The target is a UPF0033 domain-containing protein from Actinomycetes.

Target sequence: MGGRRAVTTVDARGLRCPAPVIRLARAAADAPPGTELTVLATDPAAVHDVPAWARMRGHEMVSATEQDGVHSLTVRTHA

Starting antibody Fv, with each chain numbered sequentially: VH: EVQLVESGGGLVKPGGSLKLSCAASGFTSDDDYVSWVRQTPEKRLEWVAMIDHEGDPPYYPDSVKGRFTISRDNAKNTLYLQMSSLRSEDTAMYYCARAFMSIVLAYWGQGTLVTVSS VL: DIQMTQSPASQSASLGESVTITCLASQTNEDFIAWYQQKPGKSPQLLIYADDLLADGVPSRFSGSGSGTKFSFKISSLQAEDFVSYYCQQFDGSSITFGGGTKLEIK

A model of the two together, with the target as the first chain:
Amino acid sequence: MGGRRAVTTVDARGLRCPAPVIRLARAAADAPPGTELTVLATDPAAVHDVPAWARMRGHEMVSATEQDGVHSLTVRTHA
Amino acid sequence: EVQLVESGGGLVKPGGSLKLSCAASGFTSDDDYVSWVRQTPEKRLEWVAMIDHEGDPPYYPDSVKGRFTISRDNAKNTLYLQMSSLRSEDTAMYYCARAFMSIVLAYWGQGTLVTVSS
Amino acid sequence: DIQMTQSPASQSASLGESVTITCLASQTNEDFIAWYQQKPGKSPQLLIYADDLLADGVPSRFSGSGSGTKFSFKISSLQAEDFVSYYCQQFDGSSITFGGGTKLEIK
């Protein structure tokens, strides 16, 4: 059994733009480089806000999925 | 790397029209909100138009609603502001700005001057 | 629209001092405040977003704080290049509103 990567999940369901990406940005500010963070959002604007924020900060988009109206957007932090 | 260059400003009489352009390079225009912001001679900053990445109905303040129209041409990576029924209070430096997170104006052009005078 | 009242309109200070600029919103909302610097003859530049997050390359002597209707922007240990103009900005879901600006002058 391989090692499990720790993923911090930021819950922003029910919050309107721009609160989901702000919560993610605050979590990323406290995280070491290489940390994977996932934000959960129901406002569809997050689908565009999170990648745009990641580009500005030099973070990597890892994944963007949706299930039952909940967007799961995962980034990996850089220095 | 990211550049925004406004053009189309000039001197115009009250009641006249102008079309401003903003050419963008160095990023994808499809993912960002784009805004026009003006700075009056008194140095006040005033937002005058905003359009999202989808081209959904643009937003305008009451002071310009019905007179200004923002549009974008993603194939040319260019933003436009069509201004009509211009008034002396529309005199300002007009900036285009690109927003991320819907509201953070992270990238600004250098501006184009519009003077509305008899 | 939410009205933003920025104070003071101007402020004199000496090198090495600290200053605080305030923005008051006319009503509470859950949106955040951004702060911009504008040098003479230049466009505004983003310093702080989401109340207290520094933009890339912004020195740590700049800071932001606040909640509800009152937001503050502080410059510690003033440098010569800091004696320029500053603006706050918020978004209420449909419109962008700026404070009236603060001109910082060397004493």

All structures and outcomes here came from computer prediction, and none was measured at the bench.

## Round 1

Heavy Y107E was predicted to be harmless, and the starting design remained the current lead. This CDR-H3 tyrosine had only grazed the target's M56, and the glutamate made no consistent contact. The ring apparently contributed little at this edge of the interface.

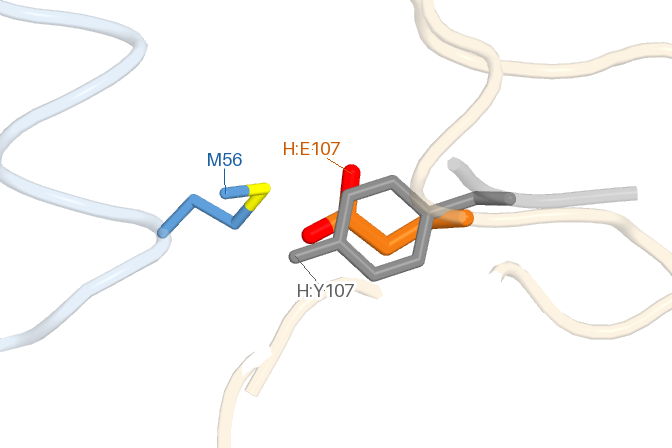
Heavy Y107E beside target M56, with the old side chain in gray, the new one in orange and the target in blue. In every panel, a dashed line is a polar contact in that particular model; the discussion ignores those that don't recur across predictions.

## Round 2

Heavy Y33N, heavy I103Y and light F32H together improved predicted binding, and the variant became the current lead. Heavy position 33, in CDR-H1, had no lasting hold on the target with either residue. In CDR-H3, I103 had rested against the target's loop residue P18, whereas the tyrosine only brushed P18 and I22. In CDR-L1, the histidine kept the phenylalanine's contact with P18 but gave up I22. These lighter contacts did not explain the gain, and no single substitution could be credited.

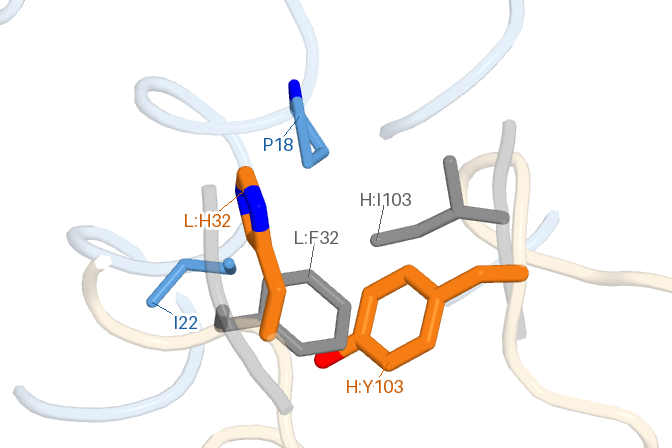
Light F32H and heavy I103Y near target P18 and I22.

## Round 3

With heavy M101L, light A50M and light D51S, the design ranked worse, and all three were dropped. Heavy M101 in CDR-H3 had lain against the target's hydrophobic V21, I22 and W53. In CDR-L2, A50 had touched target I22 and hydrogen-bonded to R26 through its backbone, while D51 had only skimmed R26. The variant could not be placed reliably, so its contacts were unknown. A branched leucine or a long methionine in place of alanine may have fitted poorly near I22.

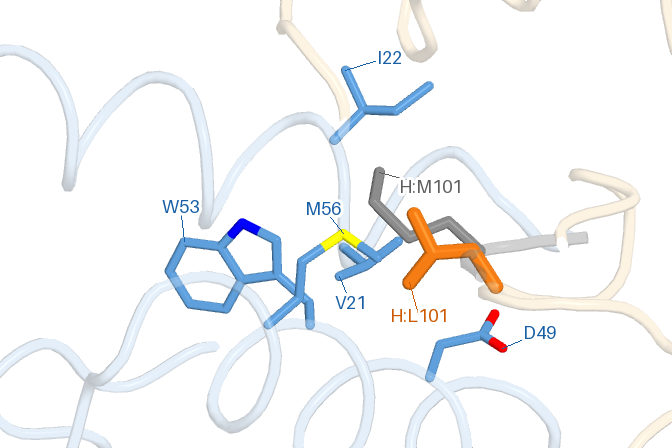
Heavy M101L with target V21, I22, D49, W53 and M56.

## Round 4

Heavy Y107K with light Y49I was predicted to be very harmful, leaving the current lead in place. No dependable model of the complex emerged. Heavy Y107 had been marginal, but light Y49, a framework residue, had hydrogen-bonded to the target's W53 and nestled against W53, M56 and R57. Isoleucine has neither the broad ring nor the hydroxyl for that job. It was the likelier culprit, since heavy 107 had tolerated glutamate, although lysine there was never tested alone.

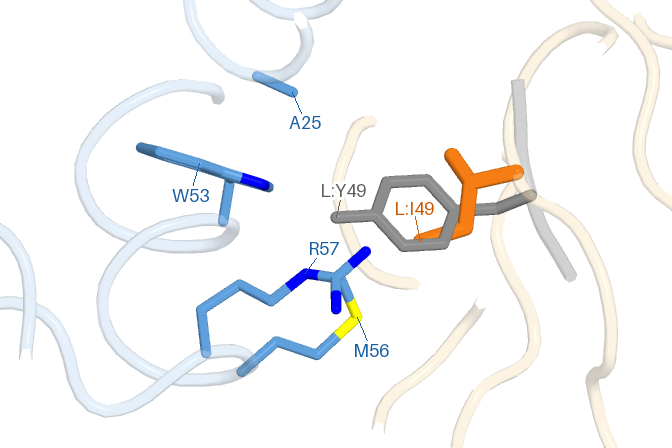
Light Y49I with target A25, W53, M56 and R57.

## Round 5

The modelled interaction got stronger with heavy F100V and M101A, and both were carried forward. F100 had covered the target's A52 and M56, and the smaller valine reached W53 as well. Alanine at 101 gave up the methionine's packing against V21, I22 and W53, retaining only glancing contact with target P18, V21 and D49. Elsewhere, heavy D31 gained a hydrogen bond to target H48, and heavy Y103 settled against I22. Trimming these CDR-H3 neighbours may have let the antibody seat better against the target's helices, though their separate effects were unresolved.

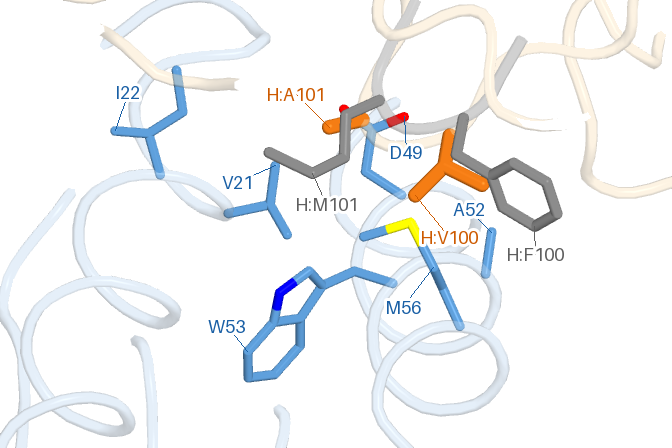
Heavy F100V and M101A with target V21, I22, D49, A52, W53 and M56.

## Round 6

Light Y49K and D52N sharply reduced predicted binding and were discarded. Y49 had supplied its hydrogen bond to target W53 and its packing against W53 and M56, while D52 in CDR-L2 had formed a salt bridge with target R26. The variant's position was too uncertain to read contacts from. On chemical grounds, asparagine removed the charge that paired with R26, and lysine brought a positive charge to a greasy patch beside target R57. Either could have hurt.

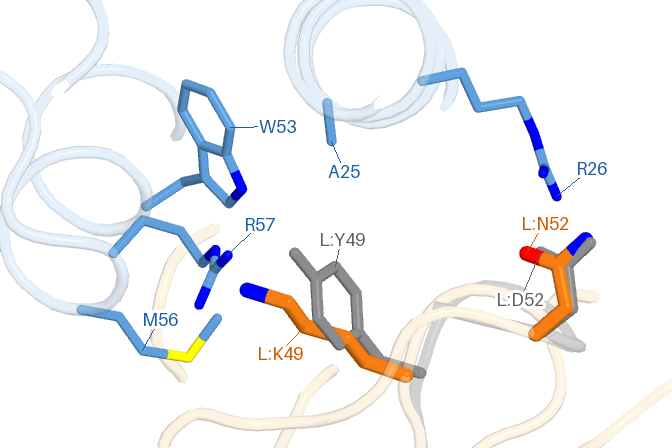
Light Y49K and D52N, laid onto the earlier design's pose, with target A25, R26, W53, M56 and R57.

## Round 7

The combination of heavy D32T, heavy Y103F and light D31G ranked worse, so the current lead stood. Heavy D32 in CDR-H1 lost its salt bridge with target R55, and the threonine merely grazed A52. Light D31 in CDR-L1 had met target I22 and paired with R26, whereas glycine kept only a faint touch on I22. Heavy F103 contacted P18 and I22 just as the tyrosine had. Heavy S29 also lost its hydrogen bond to R55, and heavy D31 let go of H48. The loss of these polar contacts seemed a better explanation than the missing hydroxyl at 103.

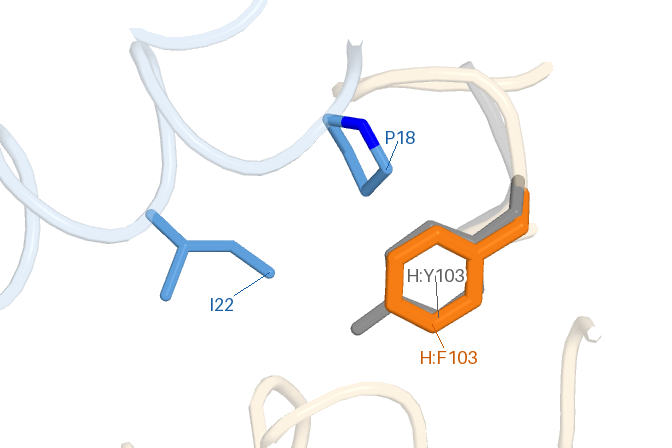
Heavy Y103F against target P18 and I22.

## Round 8

Heavy D32E on its own was predicted to be helpful and gave the new current lead. The aspartate had formed a salt bridge with target R55, while in this model the glutamate leaned on A52 instead. Light H32 also lost its contact with target P18. The extra methylene may have offered some nonpolar surface to A52 while keeping a negative charge near R55, but the contacts alone did not clearly account for the improvement.

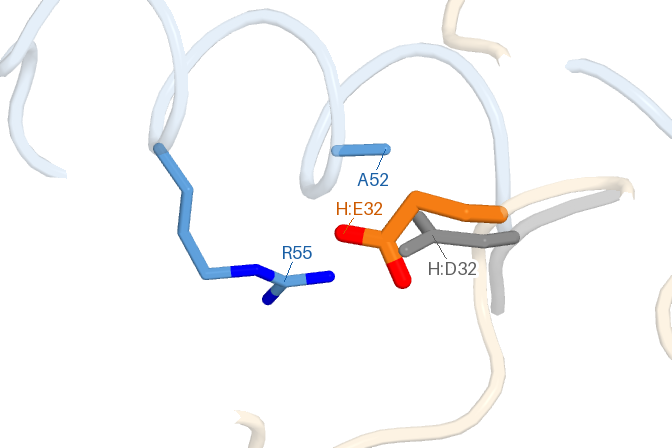
Heavy D32E beside target A52 and R55.

## Round 9

Heavy S29N weakened the modelled interaction and was not kept. The serine in CDR-H1 had hydrogen-bonded to target R55, and the asparagine found no regular partner. An amide can also accept a hydrogen bond, so the short reach and geometry of serine probably mattered more than polarity alone.

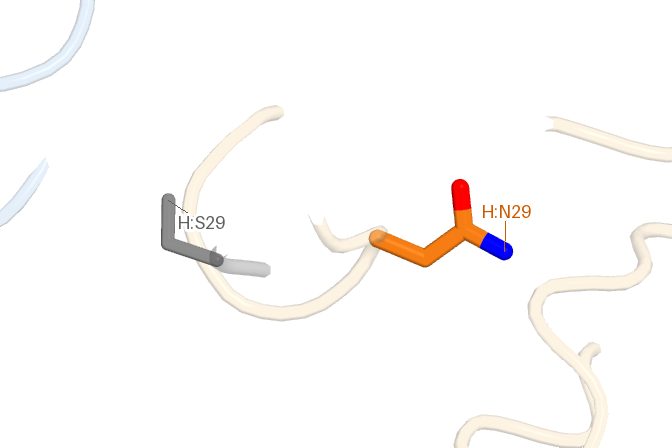
Heavy S29N, with the old binder laid onto the new pose and no target residue close enough to be drawn.

## Round 10

After heavy V100Y, light Y49L and light L53D, predicted binding fell steeply, and the current lead was retained. The complex could not be modelled with confidence. Heavy V100 and light Y49 had both pressed against the target's W53 and M56, and light L53 in CDR-L2 had lain along A25 and R26. Tyrosine added bulk at heavy 100, leucine removed the ring and hydroxyl at light 49, and aspartate put a charge where a hydrocarbon side chain had packed. Any of these could have upset the fit.

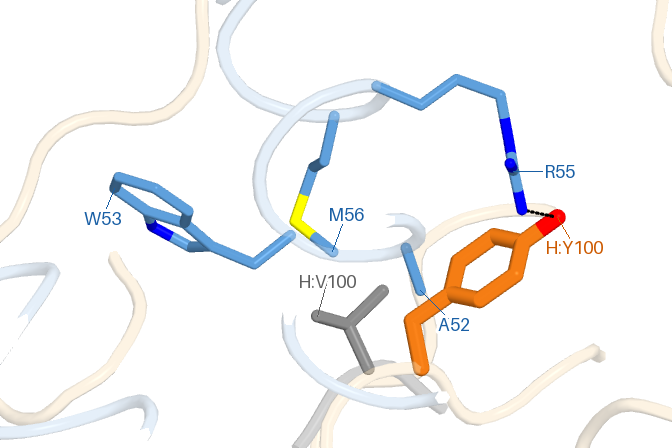
Heavy V100Y with target A52, W53, R55 and M56.

## Round 11

Heavy S29R was predicted to be harmful and was set aside. As with asparagine, the hydrogen bond to target R55 disappeared and nothing stable replaced it. Repulsion between the arginines may have contributed, but the neutral amide had also ranked worse, so loss of the serine's bond was the simpler shared explanation.

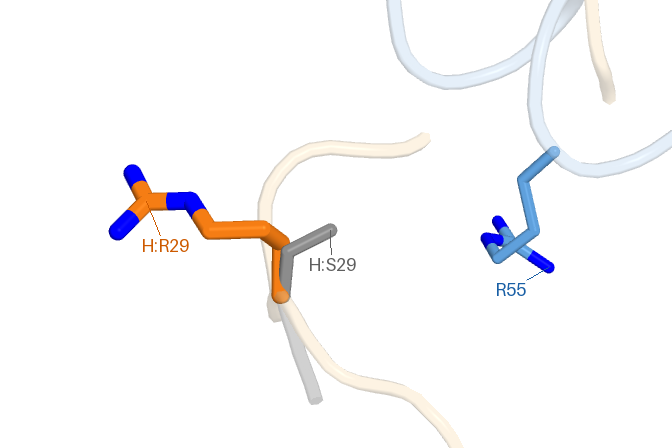
Heavy S29R near target R55.

## Round 12

Heavy V100F and A101I ranked far worse, and neither was adopted. The phenylalanine kept target W53 and M56 but traded A52 for R57. The isoleucine made firmer contact than alanine had, against V21 and W53. Meanwhile, heavy H53 in CDR-H2 lost its hydrogen bond to target H48, and heavy A106 came away from M56. This echoed round 5 in reverse, suggesting that a bulky pair here gained local packing at the expense of the wider fit.

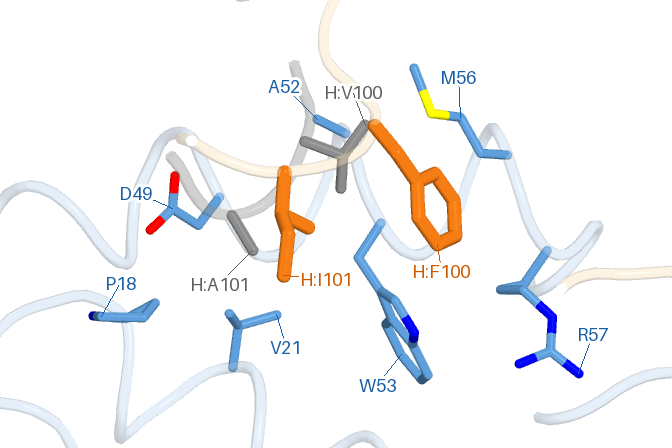
Heavy V100F and A101I with target P18, V21, D49, A52, W53, M56 and R57.

## Round 13

Heavy S29Y, heavy A106G and light Y49I made the modelled interaction much weaker, so the current lead was unchanged. No trustworthy binding position was found. The substitutions removed the serine that bonded to target R55, the CDR-H3 methyl group that met M56, and the tyrosine spanning W53, M56 and R57. Earlier variants at heavy 29 and light 49 had already ranked poorly, so little could be concluded about the glycine.

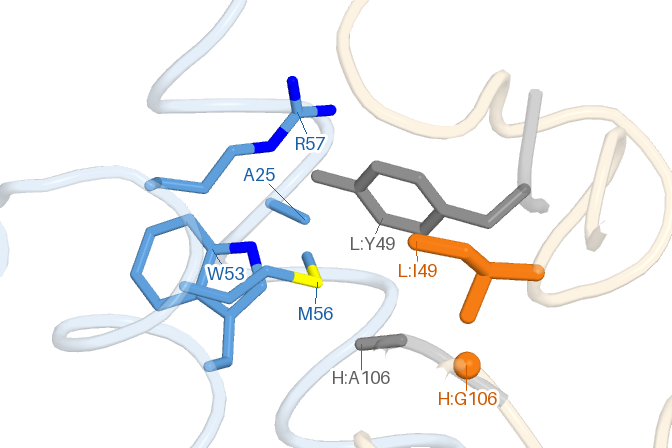
Light Y49I and heavy A106G with target A25, W53, M56 and R57.

## Round 14

Heavy V100T alone greatly reduced predicted binding and was rejected. Valine had fitted against the target's A52, W53 and M56, but threonine held only M56, and heavy D31 lost its hydrogen bond to H48. The two side chains are nearly the same shape, with a hydroxyl replacing one methyl. The result therefore suggested that this site needed nonpolar character as well as a suitable size.

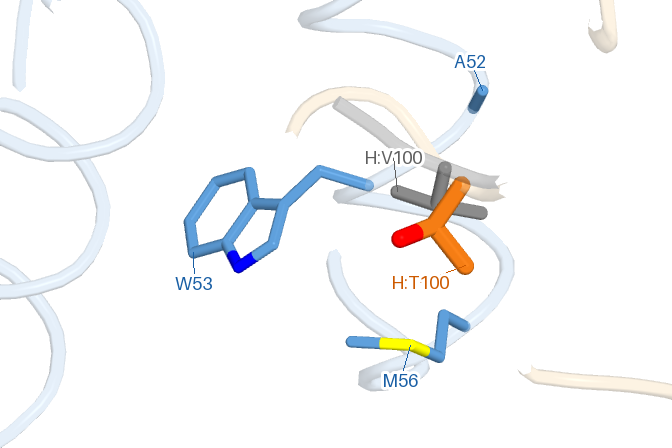
Heavy V100T with target A52, W53 and M56.

## Round 15

Pairing heavy D31R with light Y49T was predicted to be strongly harmful, and the pair was dropped. Heavy D31 in CDR-H1 had lain against target H48, hydrogen-bonded to it and formed a salt bridge with R55. Arginine reversed that charge, while threonine was too short to cover W53, M56 and R57 as light Y49 had. The modelled arrangement was unreliable, and the two effects could not be separated.

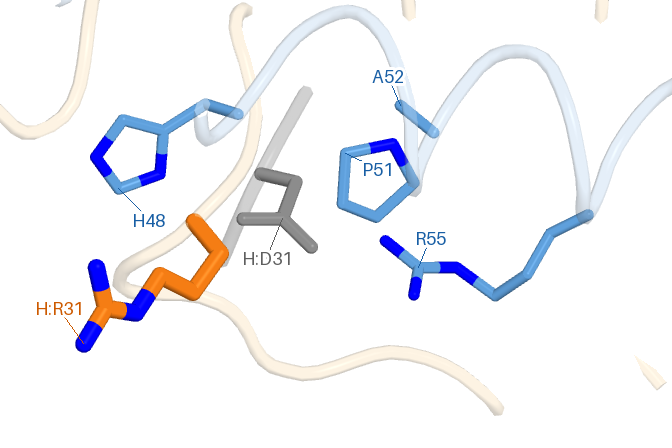
Heavy D31R, laid onto the earlier design's pose, with target H48, P51, A52 and R55.

## Round 16

Light L54I left predicted binding essentially unchanged, and the current lead kept its leucine. Both isomers only brushed target R57 from CDR-L2, so moving the branch point apparently made little difference.

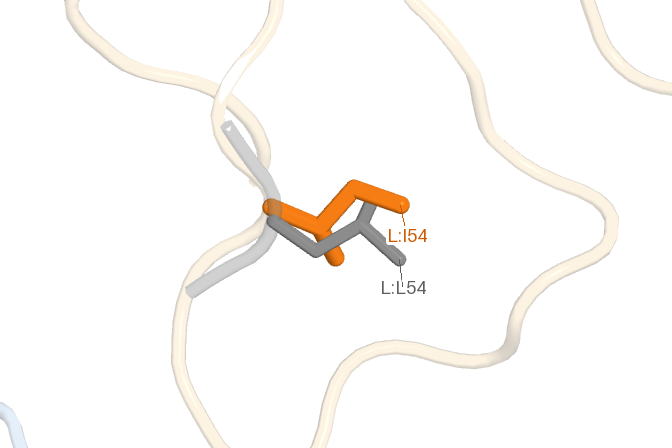
Light L54I, with no target residue close enough to be drawn.

## Round 17

With heavy H53N, heavy A101Y and light D51W, the design ranked much worse and was not taken forward. Asparagine still touched target H48 but lacked the histidine's hydrogen bond. Heavy Y101 spread across target P18, V21, I22 and D49, and light W51 lay against R26, which the aspartate had only skimmed. However, heavy S29 lost its bond to R55, heavy Y103 left P18, and light H32 shifted from I22 to P18. As in round 12, added bulk may have displaced useful contacts, though no substitution was isolated.

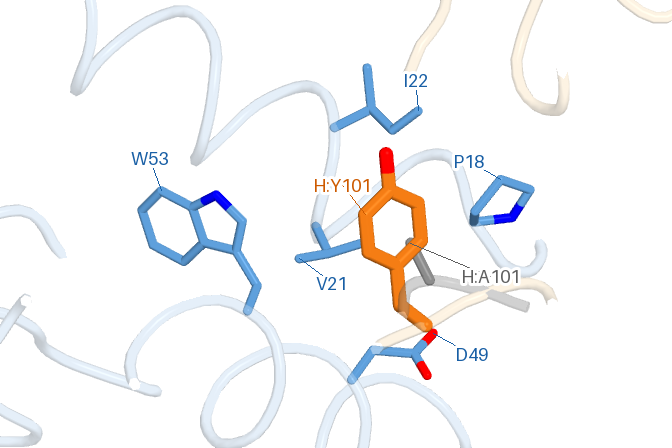
Heavy A101Y with target P18, V21, I22, D49 and W53.

## Round 18

Light D31E, L54F and A55M improved predicted binding, and the variant took over as the current lead. By this stage light position 31 had no persistent target contact with either acid. In CDR-L2, L54 and A55 had both just grazed target R57. Now F54 hydrogen-bonded to R57 through its backbone, and M55 reached target M56, as did heavy V104. Fuller burial of target M56 was a plausible reason for the gain, although the credit belonged to the set.

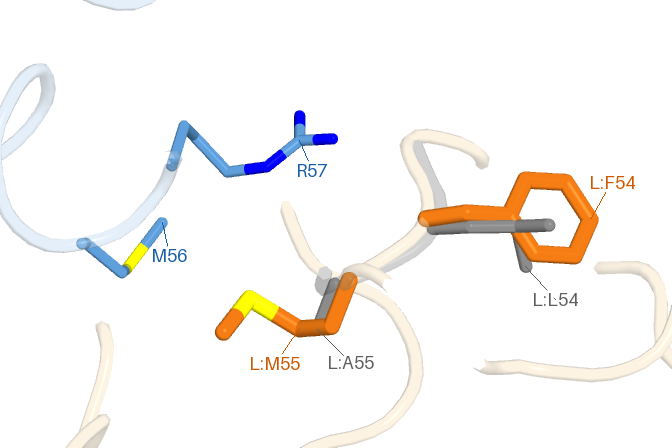
Light A55M and L54F with target M56 and R57.

## The final design

The round 18 variant was the best overall and ranked far better than the start, with a confidently predicted interface. It carried heavy D32E, Y33N, F100V, M101A and I103Y, and light D31E, F32H, L54F and A55M.

Final sequences: VH: EVQLVESGGGLVKPGGSLKLSCAASGFTSDDENVSWVRQTPEKRLEWVAMIDHEGDPPYYPDSVKGRFTISRDNAKNTLYLQMSSLRSEDTAMYYCARAVASYVLAYWGQGTLVTVSS VL: DIQMTQSPASQSASLGESVTITCLASQTNEEHIAWYQQKPGKSPQLLIYADDLFMDGVPSRFSGSGSGTKFSFKISSLQAEDFVSYYCQQFDGSSITFGGGTKLEIK

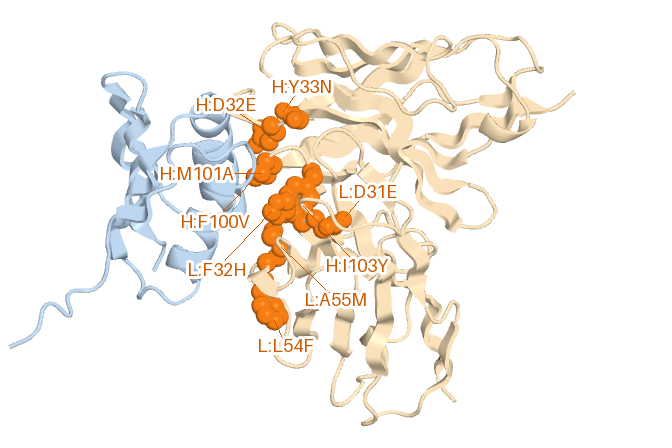
The whole final complex, with the target in pale blue, the binder in pale orange and the side chains that differ from the start as orange spheres.

## What this target wants

The predictions favored a close nonpolar fit around the target's A52, W53 and M56. Heavy 100 did best with valine, alongside a small alanine at 101, while heavy V104, heavy A106 and light M55 surrounded M56. Light Y49 added a ring and hydrogen bonds to W53 and R57. Every variant lacking it ranked far worse, though each carried other substitutions too.

Around that core, the models favored acids and hydrogen-bonding groups facing the target's arginines. R55 was met by heavy S29, D31 and E32, the last forming a salt bridge in the final model. Light D51 and D52 paired with R26, and light D56 with R57. Heavy D31 and H53 held target H48, the rings of heavy Y103 and light H32 covered P18, and light A50 and L53 lay against I22 and A25, respectively.

The clearest things to avoid, judging by single substitutions, were a polar side chain at heavy 100 and replacement of the serine at heavy 29. Combined substitutions also argued against bulk at heavy 100 and 101, loss of light Y49, and removal of acids that engaged the arginines. Extra contacts at one position were no guarantee of better predicted binding when contacts elsewhere were lost.